# Antibody edits against a Streptomyces DUF4129 domain-containing protein

Target sequence, possibly a single domain of the protein: MGEARATDVVGAACEALVAGLDSPALRILAACTRGEAEYDVPDLLPAALDELGLTFYPRDSEAGREAAVRALADQMLAGRLTPRELALRIHQRFGHQLPLAERLAELDDEYDILEYGDRTPAQIDAEVTAEARRLASGAGNDPIPRS

Starting antibody Fv: VH: DVQLQESGPSLVKPSQTLSLTCSVTGDLTIVDSLSWIRKFPGNRLEYMGYVYDFLFTDYNPSLKSRISITRDTSKNQYYLDLNSVTTEDTATYYCANSRHDYWGQGTLVTVSA VL: DIVLTQSPATLSVTPGNSVSLSCRASQSLGKYLHWYQQKSHESPRLLIKYATFLLSGIPSRFSGSGSGTDFTLSINSVETEDFGMYFCQQSYPEILTFGGGTKLEIK

Backbone model:
């Protein structure tokens, strides 16, 4: 996770409350004024994530990087990203240092040389989508917990 | 086609914050994330970092304690803030798209007392 | 940390002659090496992606070769408009770095 403007985090907290996610720290974040947000957000965000039952990963851990890859894949499948945007974000963020992300990074290379090859954007989009579905199904060694 | 243009002060005093804006016009789909690169006197280039959205930004470790790169999507603008500048931050500052095939013209910032 | 070493630092050439510029990486980059030109008072211009792919609009006298740790930019029959700085840049693995540059100047 990189740095974000505090007001963008406050806006995201409001959207989460509208979507039905709720916690004491989330309510405090959503109630921040613009002046308070820069002061309070760094202290409140980890607590809000923990209160929602979301996993808090140490910065730059492999587990955290893998969780981010799967979350981006899910956002693409939900229509919040295009296949091209997914491939680019993965390649730019993780390079070639994360095995789970390697196929998406390679597909970004194919977008980048599209005008020199025989592939169409639709063909590459289809491969990105297939990979995103593979990642969402839990492929890549992570066991899926059952309750 | 897309145009990128840097703007901001050309002179900043030591210890102040250098603040620059990159404005994007034209085909906005070409700019998917925004990078800042600077060129020092003596022609050395340094990649400073990028911003994608509020969740995804990354910075050159050498600058991490004093750099912030942000965006305002409603204005199609991207921002560079570099805190606590010294004369060694004198450089021409460029913004560029993620694939580095579109660059702004660059803006020279001199840090001088 | 990936270090890109460009040589020579300065290369003097008479227009019409051909030159080769070297970029050597401290570890293997595979194909993830890119070449830029920067003339005086201009922004950097991307010439070649992925060691060998010449961008549209770049004259065919430019070519790139190499992989792994040793990369070469070649200019056949240098023209006066080619003088300036040339940089290599790596995009593997996480943060991009540039080489120190080669200045191509008239002999």
């Amino acid at each position: 996770m990189g740095e974000a403007r505090a007001t963008d985090v406050v806006g995201a907290a409001c959207e989460a409350l509208v979507a039905g996610l709720d916690s004491p720290a989330l309510r405090i974040l959503a109630a921040c004024t613009r002046g308070e947000a820069e002061y309070d957000v760094p202290d409140l965000l980890p607590a809000a994530l923990d209160e929602l039952g979301l996993t808090f990963y140490p910065r730059d851990s492999e587990a955290g990087r893998e969780a981010a890859v799967r979350a981006l894949a899910d956002q693409m499948l939900a229509g919040r990203l295009t296949p091209r945007e997914l491939a680019l974000r993965i390649h730019q963020r993780f390079g070639h240092q994360l095995p789970l992300a390697e196929r998406l990074a390679e597909l970004d290379d194919e977008y980048d040389i599209l005008e020199y090859g025989d592939r169409t954007p639709a063909q590459i989009d289809a491969e990105v989508t297939a990979e995103a579905r593979r990642l969402a199904s839990g492929a890549g060694n992570d066991p899926i917990p059952r309750s | 086609d897309v145009q990128l243009q840097e703007s901001g002060p050309s002179l900043v005093k030591p210890s102040q914050t250098l603040s620059l804006t990159c404005s994007v016009t034209g085909d906005l789909t070409i700019v998917d994330s925004l990078s800042w690169i600077r060129k020092f006197p003596g022609n050395r280039l340094e990649y400073m970092g990028y911003v994608y959205d509020f969740l995804f930004t990354d910075y050159n470790p050498s600058l991490k304690s004093r750099i912030s790169i942000t965006r305002d999507t409603s204005k199609n603008q991207y921002y560079l803030d570099l805190n606590s500048v010294t004369t060694e931050d004198t450089a021409t500052y460029y913004c560029a798209n993620s694939r580095h095939d579109y660059w702004g013209q660059g803006t020279l910032v001199t840090v001088s007392a | 940390d990936i270090v890109l070493t460009q040589s020579p630092a300065t290369l003097s050439v008479t227009p019409g002659n051909s030159v080769s510029l070297s970029c050597r990486a401290s570890q293997s980059l595979g194909k993830y090496l890119h070449w830029y030109q920067q003339k005086s008072h201009e922004s950097p211009r991307l010439l070649i992606k992925y060691a060998t792919f010449l961008l549209s609009g770049i004259p065919s006298r430019f070519s790139g070769s190499g992989s792994g740790t040793d990369f070469t930019l070649s200019i056949n029959s240098v023209e006066t408009e080619d003088f300036g700085m040339y940089f290599c840049q790596q995009s593997y693995p996480e943060i991009l770095t540039f080489g120190g540059g080669t200045k191509l100047e008239i002999k």

The site is largely helical. The antibody's heavy chain (HC) meets target L88, R89 and Q92 and reaches acidic D108 and D112. The light chain (LC) covers the H96–Q97 loop and a stretch from D109 to Y116.

Antibody residues are marked HC or LC and numbered sequentially along each chain; unmarked residues are the target's. All structures and effects on binding here come from computation, not experiment. Each variant is compared with the template, the best design so far.

## HC Y52L with LC Y92Q

HC Y52 hydrogen-bonds to R89 and lies against it, while LC Y92 rests on H96. Is binding preserved with Y to L at HC position 52 and Y to Q at LC position 92?

Prediction: Yes, essentially preserved, and the template stays. In a shifted pose, HC L52 still contacts R89, while LC Q92 has no lasting partner. Neither aromatic ring appears essential here.

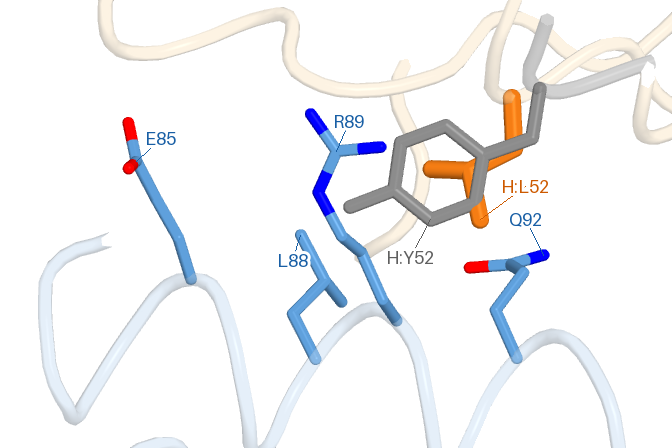
HC Y52L, with the old side chain in gray, the new one in orange, and target E85, L88, R89 and Q92 in blue. Throughout, dashed lines are the polar contacts of just the one model drawn; the text follows the consensus of the predictions, so the two can differ.

## LC S91D

LC S91, in CDR-L3, makes no consistent target contact. True or false: a variant with S to D at position 91 binds about as well as the template?

Prediction: True, so the edit is not kept. The pose moves and the aspartate grazes H91, probably too lightly to matter.

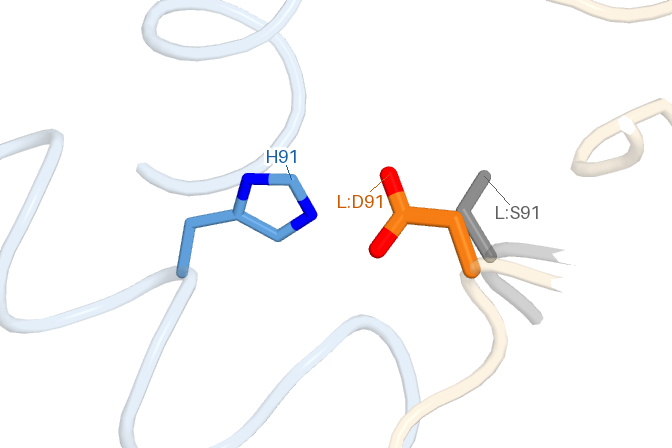
LC S91D with target H91.

## HC R99N

HC R99, in CDR-H3, forms salt bridges with D108 and D112, though it also sits near positively charged R84. Is R to N at position 99 deleterious to binding?

Prediction: Yes, severely, and the edit is dropped. The variant cannot be placed on the target with confidence. Short, neutral asparagine presumably lacks the reach and charge to hold both aspartates.

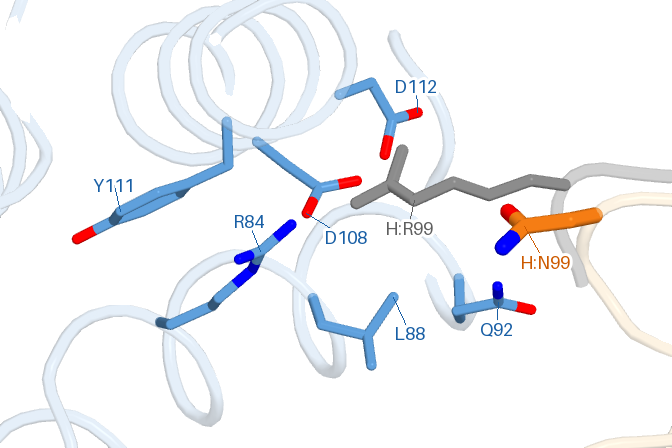
HC R99N with target R84, D108, Y111 and D112.

## HC Y52L

HC Y52, in CDR-H2, offers R89 both a ring and a hydrogen bond. What does Y to L at position 52, on its own, do to affinity?

Prediction: It leaves affinity about unchanged, and the template stands. The pose shifts, setting leucine against Q92 and R93. Nonpolar contact with these long side chains may make up for what is lost.

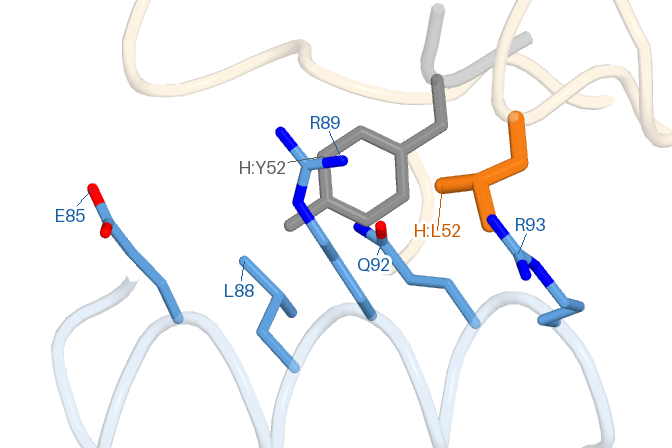
HC Y52L with target R89, Q92 and R93.

## HC S35Q

HC S35, in CDR-H1, has no regular partner on the target. Is binding preserved with S to Q at position 35?

Prediction: Yes, with no real gain, so serine stays. The longer glutamine just reaches Q92. As the pose adjusts, HC F56 meets R89 and LC P93 forms a backbone hydrogen bond with H96, but these additions bring no evident benefit.

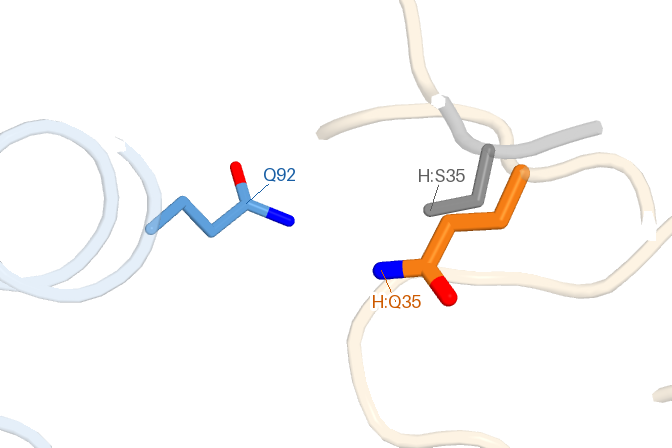
HC S35Q with target Q92.

## LC F53L

LC F53, in CDR-L2, lies against I113 and Y116. True or false: a variant with F to L at position 53 binds about as well as the template?

Prediction: False; the variant binds better and becomes the template. Leucine keeps both partners in a shifted pose. LC L55 now meets Y116 and LC Y92 gains a backbone hydrogen bond with H96, while LC L54 loses its backbone bond to Y116. The smaller, branched side chain may let the light chain settle more snugly on this hydrophobic patch.

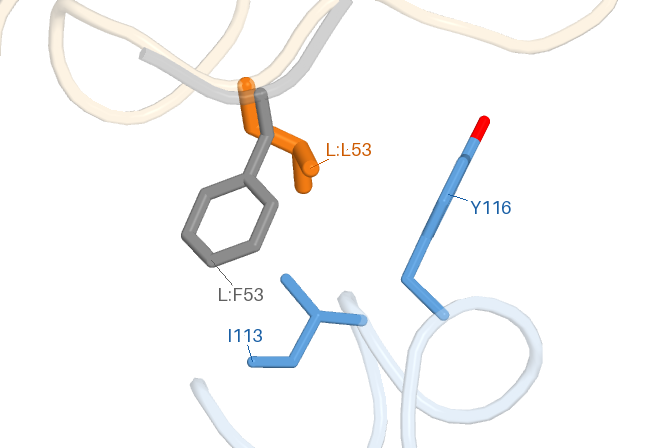
LC F53L with target I113 and Y116.

## HC F56T

HC F56, in CDR-H2, makes a hydrophobic contact with L72. Is F to T at position 56 deleterious to binding?

Prediction: No, it is neutral, and it is not adopted. Threonine hydrogen-bonds to R89, HC Y52 bonds to E85, and LC S56 leans on Y116. These gains seem to balance the missing ring.

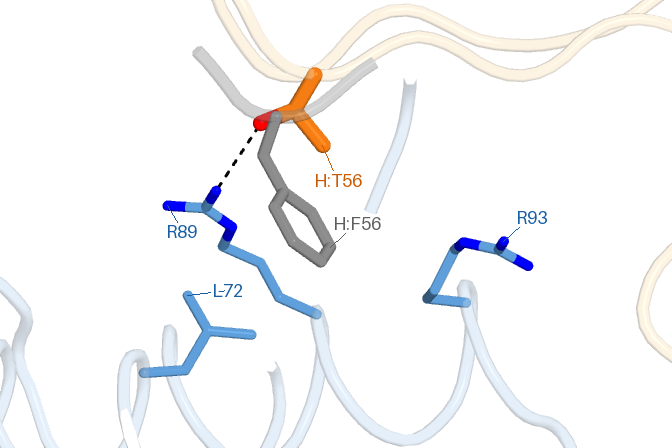
HC F56T with target L72, R89 and R93.

## LC S91D on the LC F53L template

LC S91 now brushes H96. What does S to D at position 91 do to affinity in this setting?

Prediction: It leaves affinity much the same, so the template is retained. Aspartate only skims H91 and H96. LC S56 gains contact with Y116 while LC Y32 stops resting on D109, apparently an even trade.

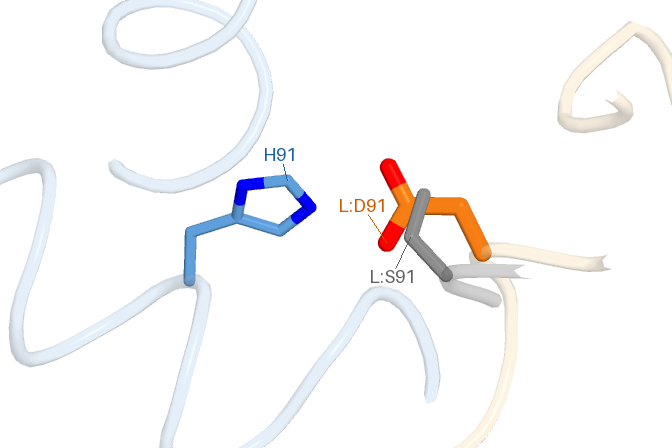
LC S91D on this template, with target H91.

## LC S56T

LC S56, in CDR-L2, has a backbone hydrogen bond to Y116. Is binding preserved with S to T at position 56?

Prediction: Yes, essentially preserved, and the edit is set aside. Threonine keeps that bond and adds another to Y116. However, the pose shifts and HC D53 loses its salt bridge with R89, which may cancel the gain.

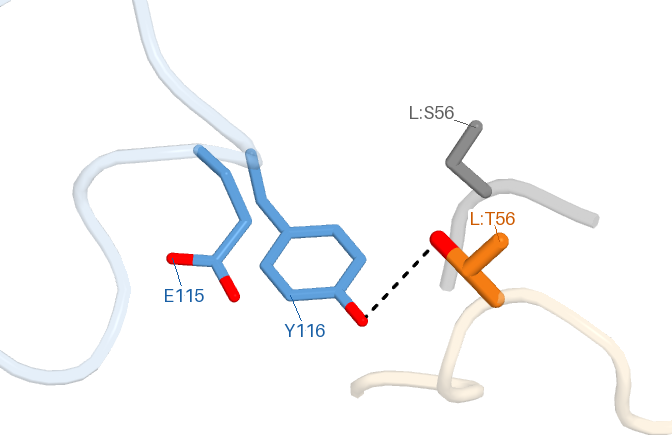
LC S56T with target E115 and Y116.

## HC Y50R

HC Y50, in CDR-H2, sits against Q92. True or false: a variant with Y to R at position 50 binds about as well as the template?

Prediction: False; the variant binds far worse and is discarded. No reliable pose emerges. The likely trouble is losing the ring on Q92 while bringing positive charge to a helix that already carries R89 and R93.

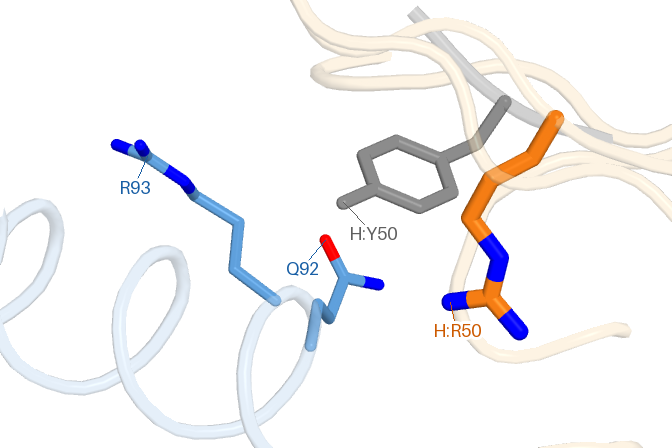
HC Y50R with target Q92 and R93.

## HC D53S

HC D53, in CDR-H2, forms a salt bridge with R89. Is D to S at position 53 deleterious to binding?

Prediction: Yes, so aspartate stays. Serine finds no stable partner, and the salt bridge from LC E94 to R65 also disappears. New contacts from HC F56 to R89 and LC S56 to Y116 do not compensate. Negative charge probably suits this basic region, although the LC S56T variant loses the R89 bridge with no net cost.

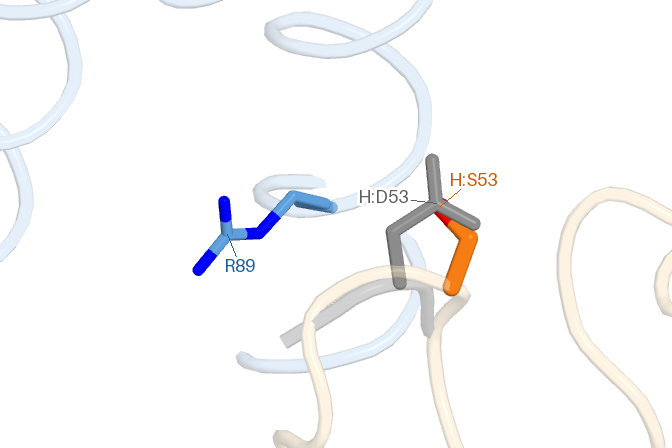
HC D53S with target R89.

## LC E94V

LC E94, in CDR-L3, pairs with R65 and lies against target F94. What does E to V at position 94 do to affinity?

Prediction: It raises affinity, and this variant becomes the template. Valine gives up the salt bridge and nestles against R93 and F94. A compact nonpolar group plausibly suits the phenyl ring and the arginine's hydrocarbon stem better than a carboxylate, which is costly to strip of water.

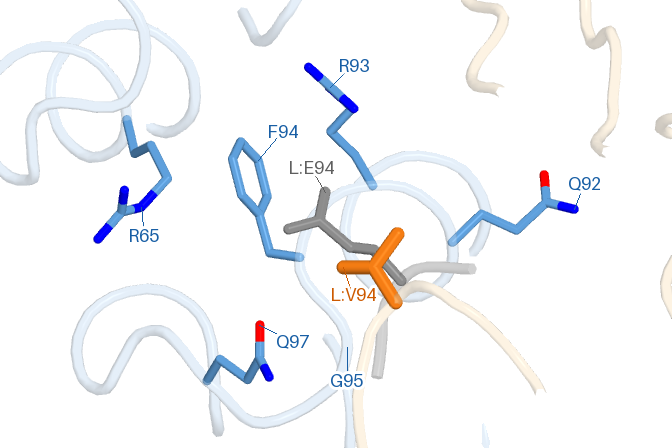
LC E94V with target R65, R93 and F94.

## HC R99N with LC P93L

HC R99 bridges D108 and D112, and LC P93 lightly touches Q97. Is binding preserved with R to N at HC position 99 and P to L at LC position 93?

Prediction: No, it is reduced, and neither edit is kept. HC N99 manages a hydrogen bond to D112, LC L93 rests on Q97, and HC Y50 bonds to the Q92 backbone. Yet the arginine's salt bridges are gone, as is one from LC K31 to D109. LC Y32 and LC Y50 also lose their close fit against D109 and D112, respectively. Given its earlier result alone, HC R99N is the likelier cause.

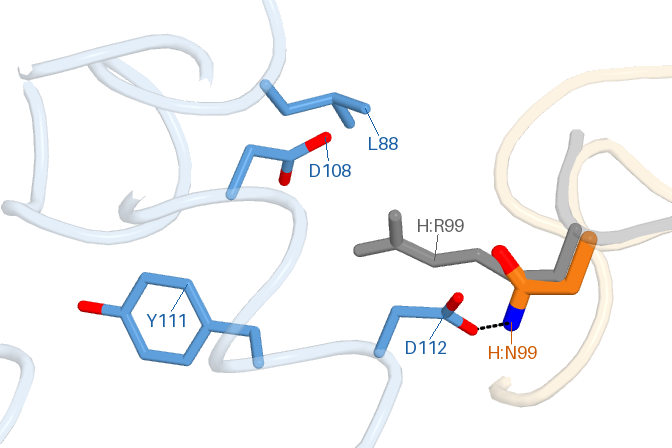
HC R99N with target L88, D108, Y111 and D112.

## HC Y52F

In this template, HC Y52 lies against L88 and R89. True or false: a variant with Y to F at position 52 binds about as well as the template?

Prediction: True, and tyrosine remains. Phenylalanine contacts R89 and Q92. Together with the leucine result, this suggests the hydroxyl is dispensable.

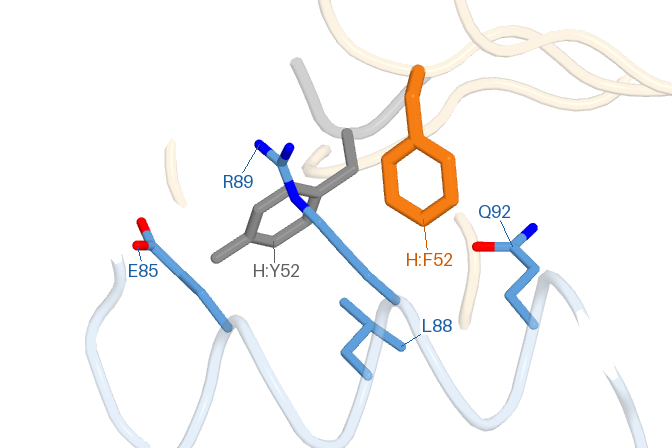
HC Y52F with target L88, R89 and Q92.

## LC S91D with LC P93G

LC S91 and LC P93 make only glancing contacts, with H96 and Q97 respectively. Is combining S to D at position 91 with P to G at position 93 deleterious to binding?

Prediction: No, it is advantageous, and both edits enter the template. LC D91 hydrogen-bonds to H91, while LC G93 grazes G95 and Q97. Q97 also gains contact with LC Y92 and a hydrogen bond from the LC V94 backbone, though LC K31 loses its bridge to D109. Glycine may free the loop to position the aspartate, which is neutral alone on earlier templates. Since glycine is never tested alone, the credit belongs to the pair.

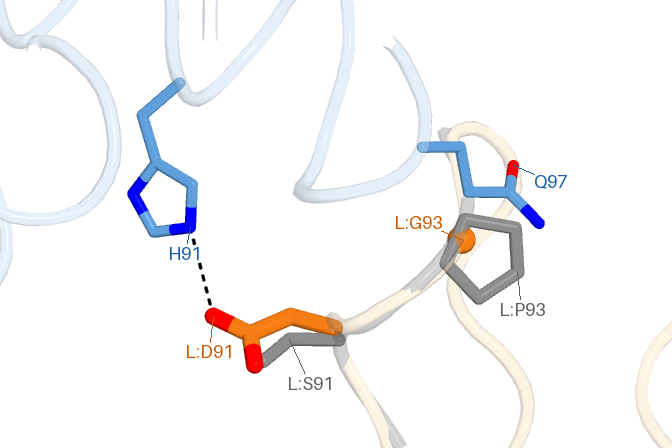
LC S91D and LC P93G with target H91 and Q97, the old binder laid onto the new pose.

## HC Y52N

HC Y52 now rests on R89. What does Y to N at position 52 do to affinity?

Prediction: It lowers affinity, so the template is unchanged. Asparagine scarcely reaches R89 and Q92. The pose shifts, bringing HC F54 onto L81 but breaking the hydrogen bonds from LC Y32 to D109 and LC D91 to H91. With leucine and phenylalanine tolerated, this position seems to need nonpolar bulk.

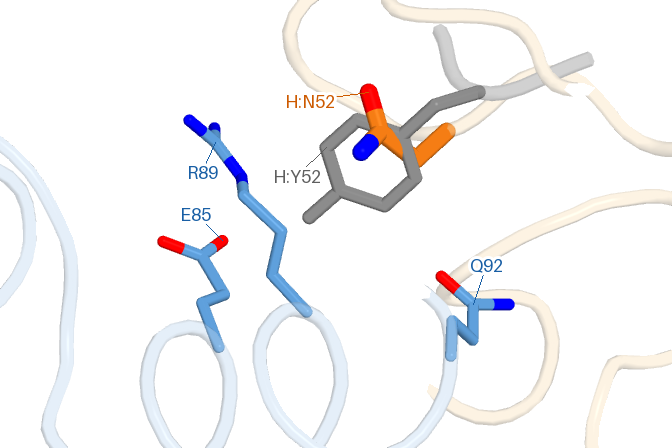
HC Y52N with target E85, R89 and Q92.

## The best design

Final sequences: VH: DVQLQESGPSLVKPSQTLSLTCSVTGDLTIVDSLSWIRKFPGNRLEYMGYVYDFLFTDYNPSLKSRISITRDTSKNQYYLDLNSVTTEDTATYYCANSRHDYWGQGTLVTVSA VL: DIVLTQSPATLSVTPGNSVSLSCRASQSLGKYLHWYQQKSHESPRLLIKYATLLLSGIPSRFSGSGSGTDFTLSINSVETEDFGMYFCQQDYGVILTFGGGTKLEIK

This design carries LC F53L, S91D, P93G and E94V, with the heavy chain unchanged. It is predicted to bind far better than the start, with moderate confidence in the modelled interface.

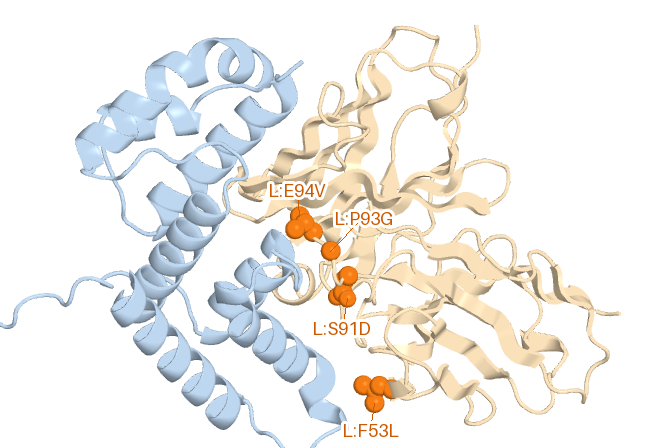
The whole final complex, with the target pale blue, the binder pale orange and the changed side chains as orange spheres.

## What does this target want from a binder?

Along the acidic stretch, the predictions favor arginine at HC 99 facing D108 and D112. LC K49, LC Y32 and LC Y50, none of them edited, add a salt bridge and hydrogen bonds to D109 and D112.

At hydrophobic spots, they favor aliphatic side chains: leucine at LC 53 on I113 and Y116, and valine at LC 94 on R93 and F94. Near H91 and Q97, they favor aspartate at LC 91 together with glycine at LC 93.

Around R89 and Q92, they favor tyrosine at HC 50 and a sizeable hydrophobic residue at HC 52. Aspartate is preferred to serine at HC 53, although its salt bridge is absent from the final model.

They argue against asparagine at HC 99 or HC 52, and against arginine at HC 50. An added hydrogen bond at HC 56 or LC 56 brings no predicted gain.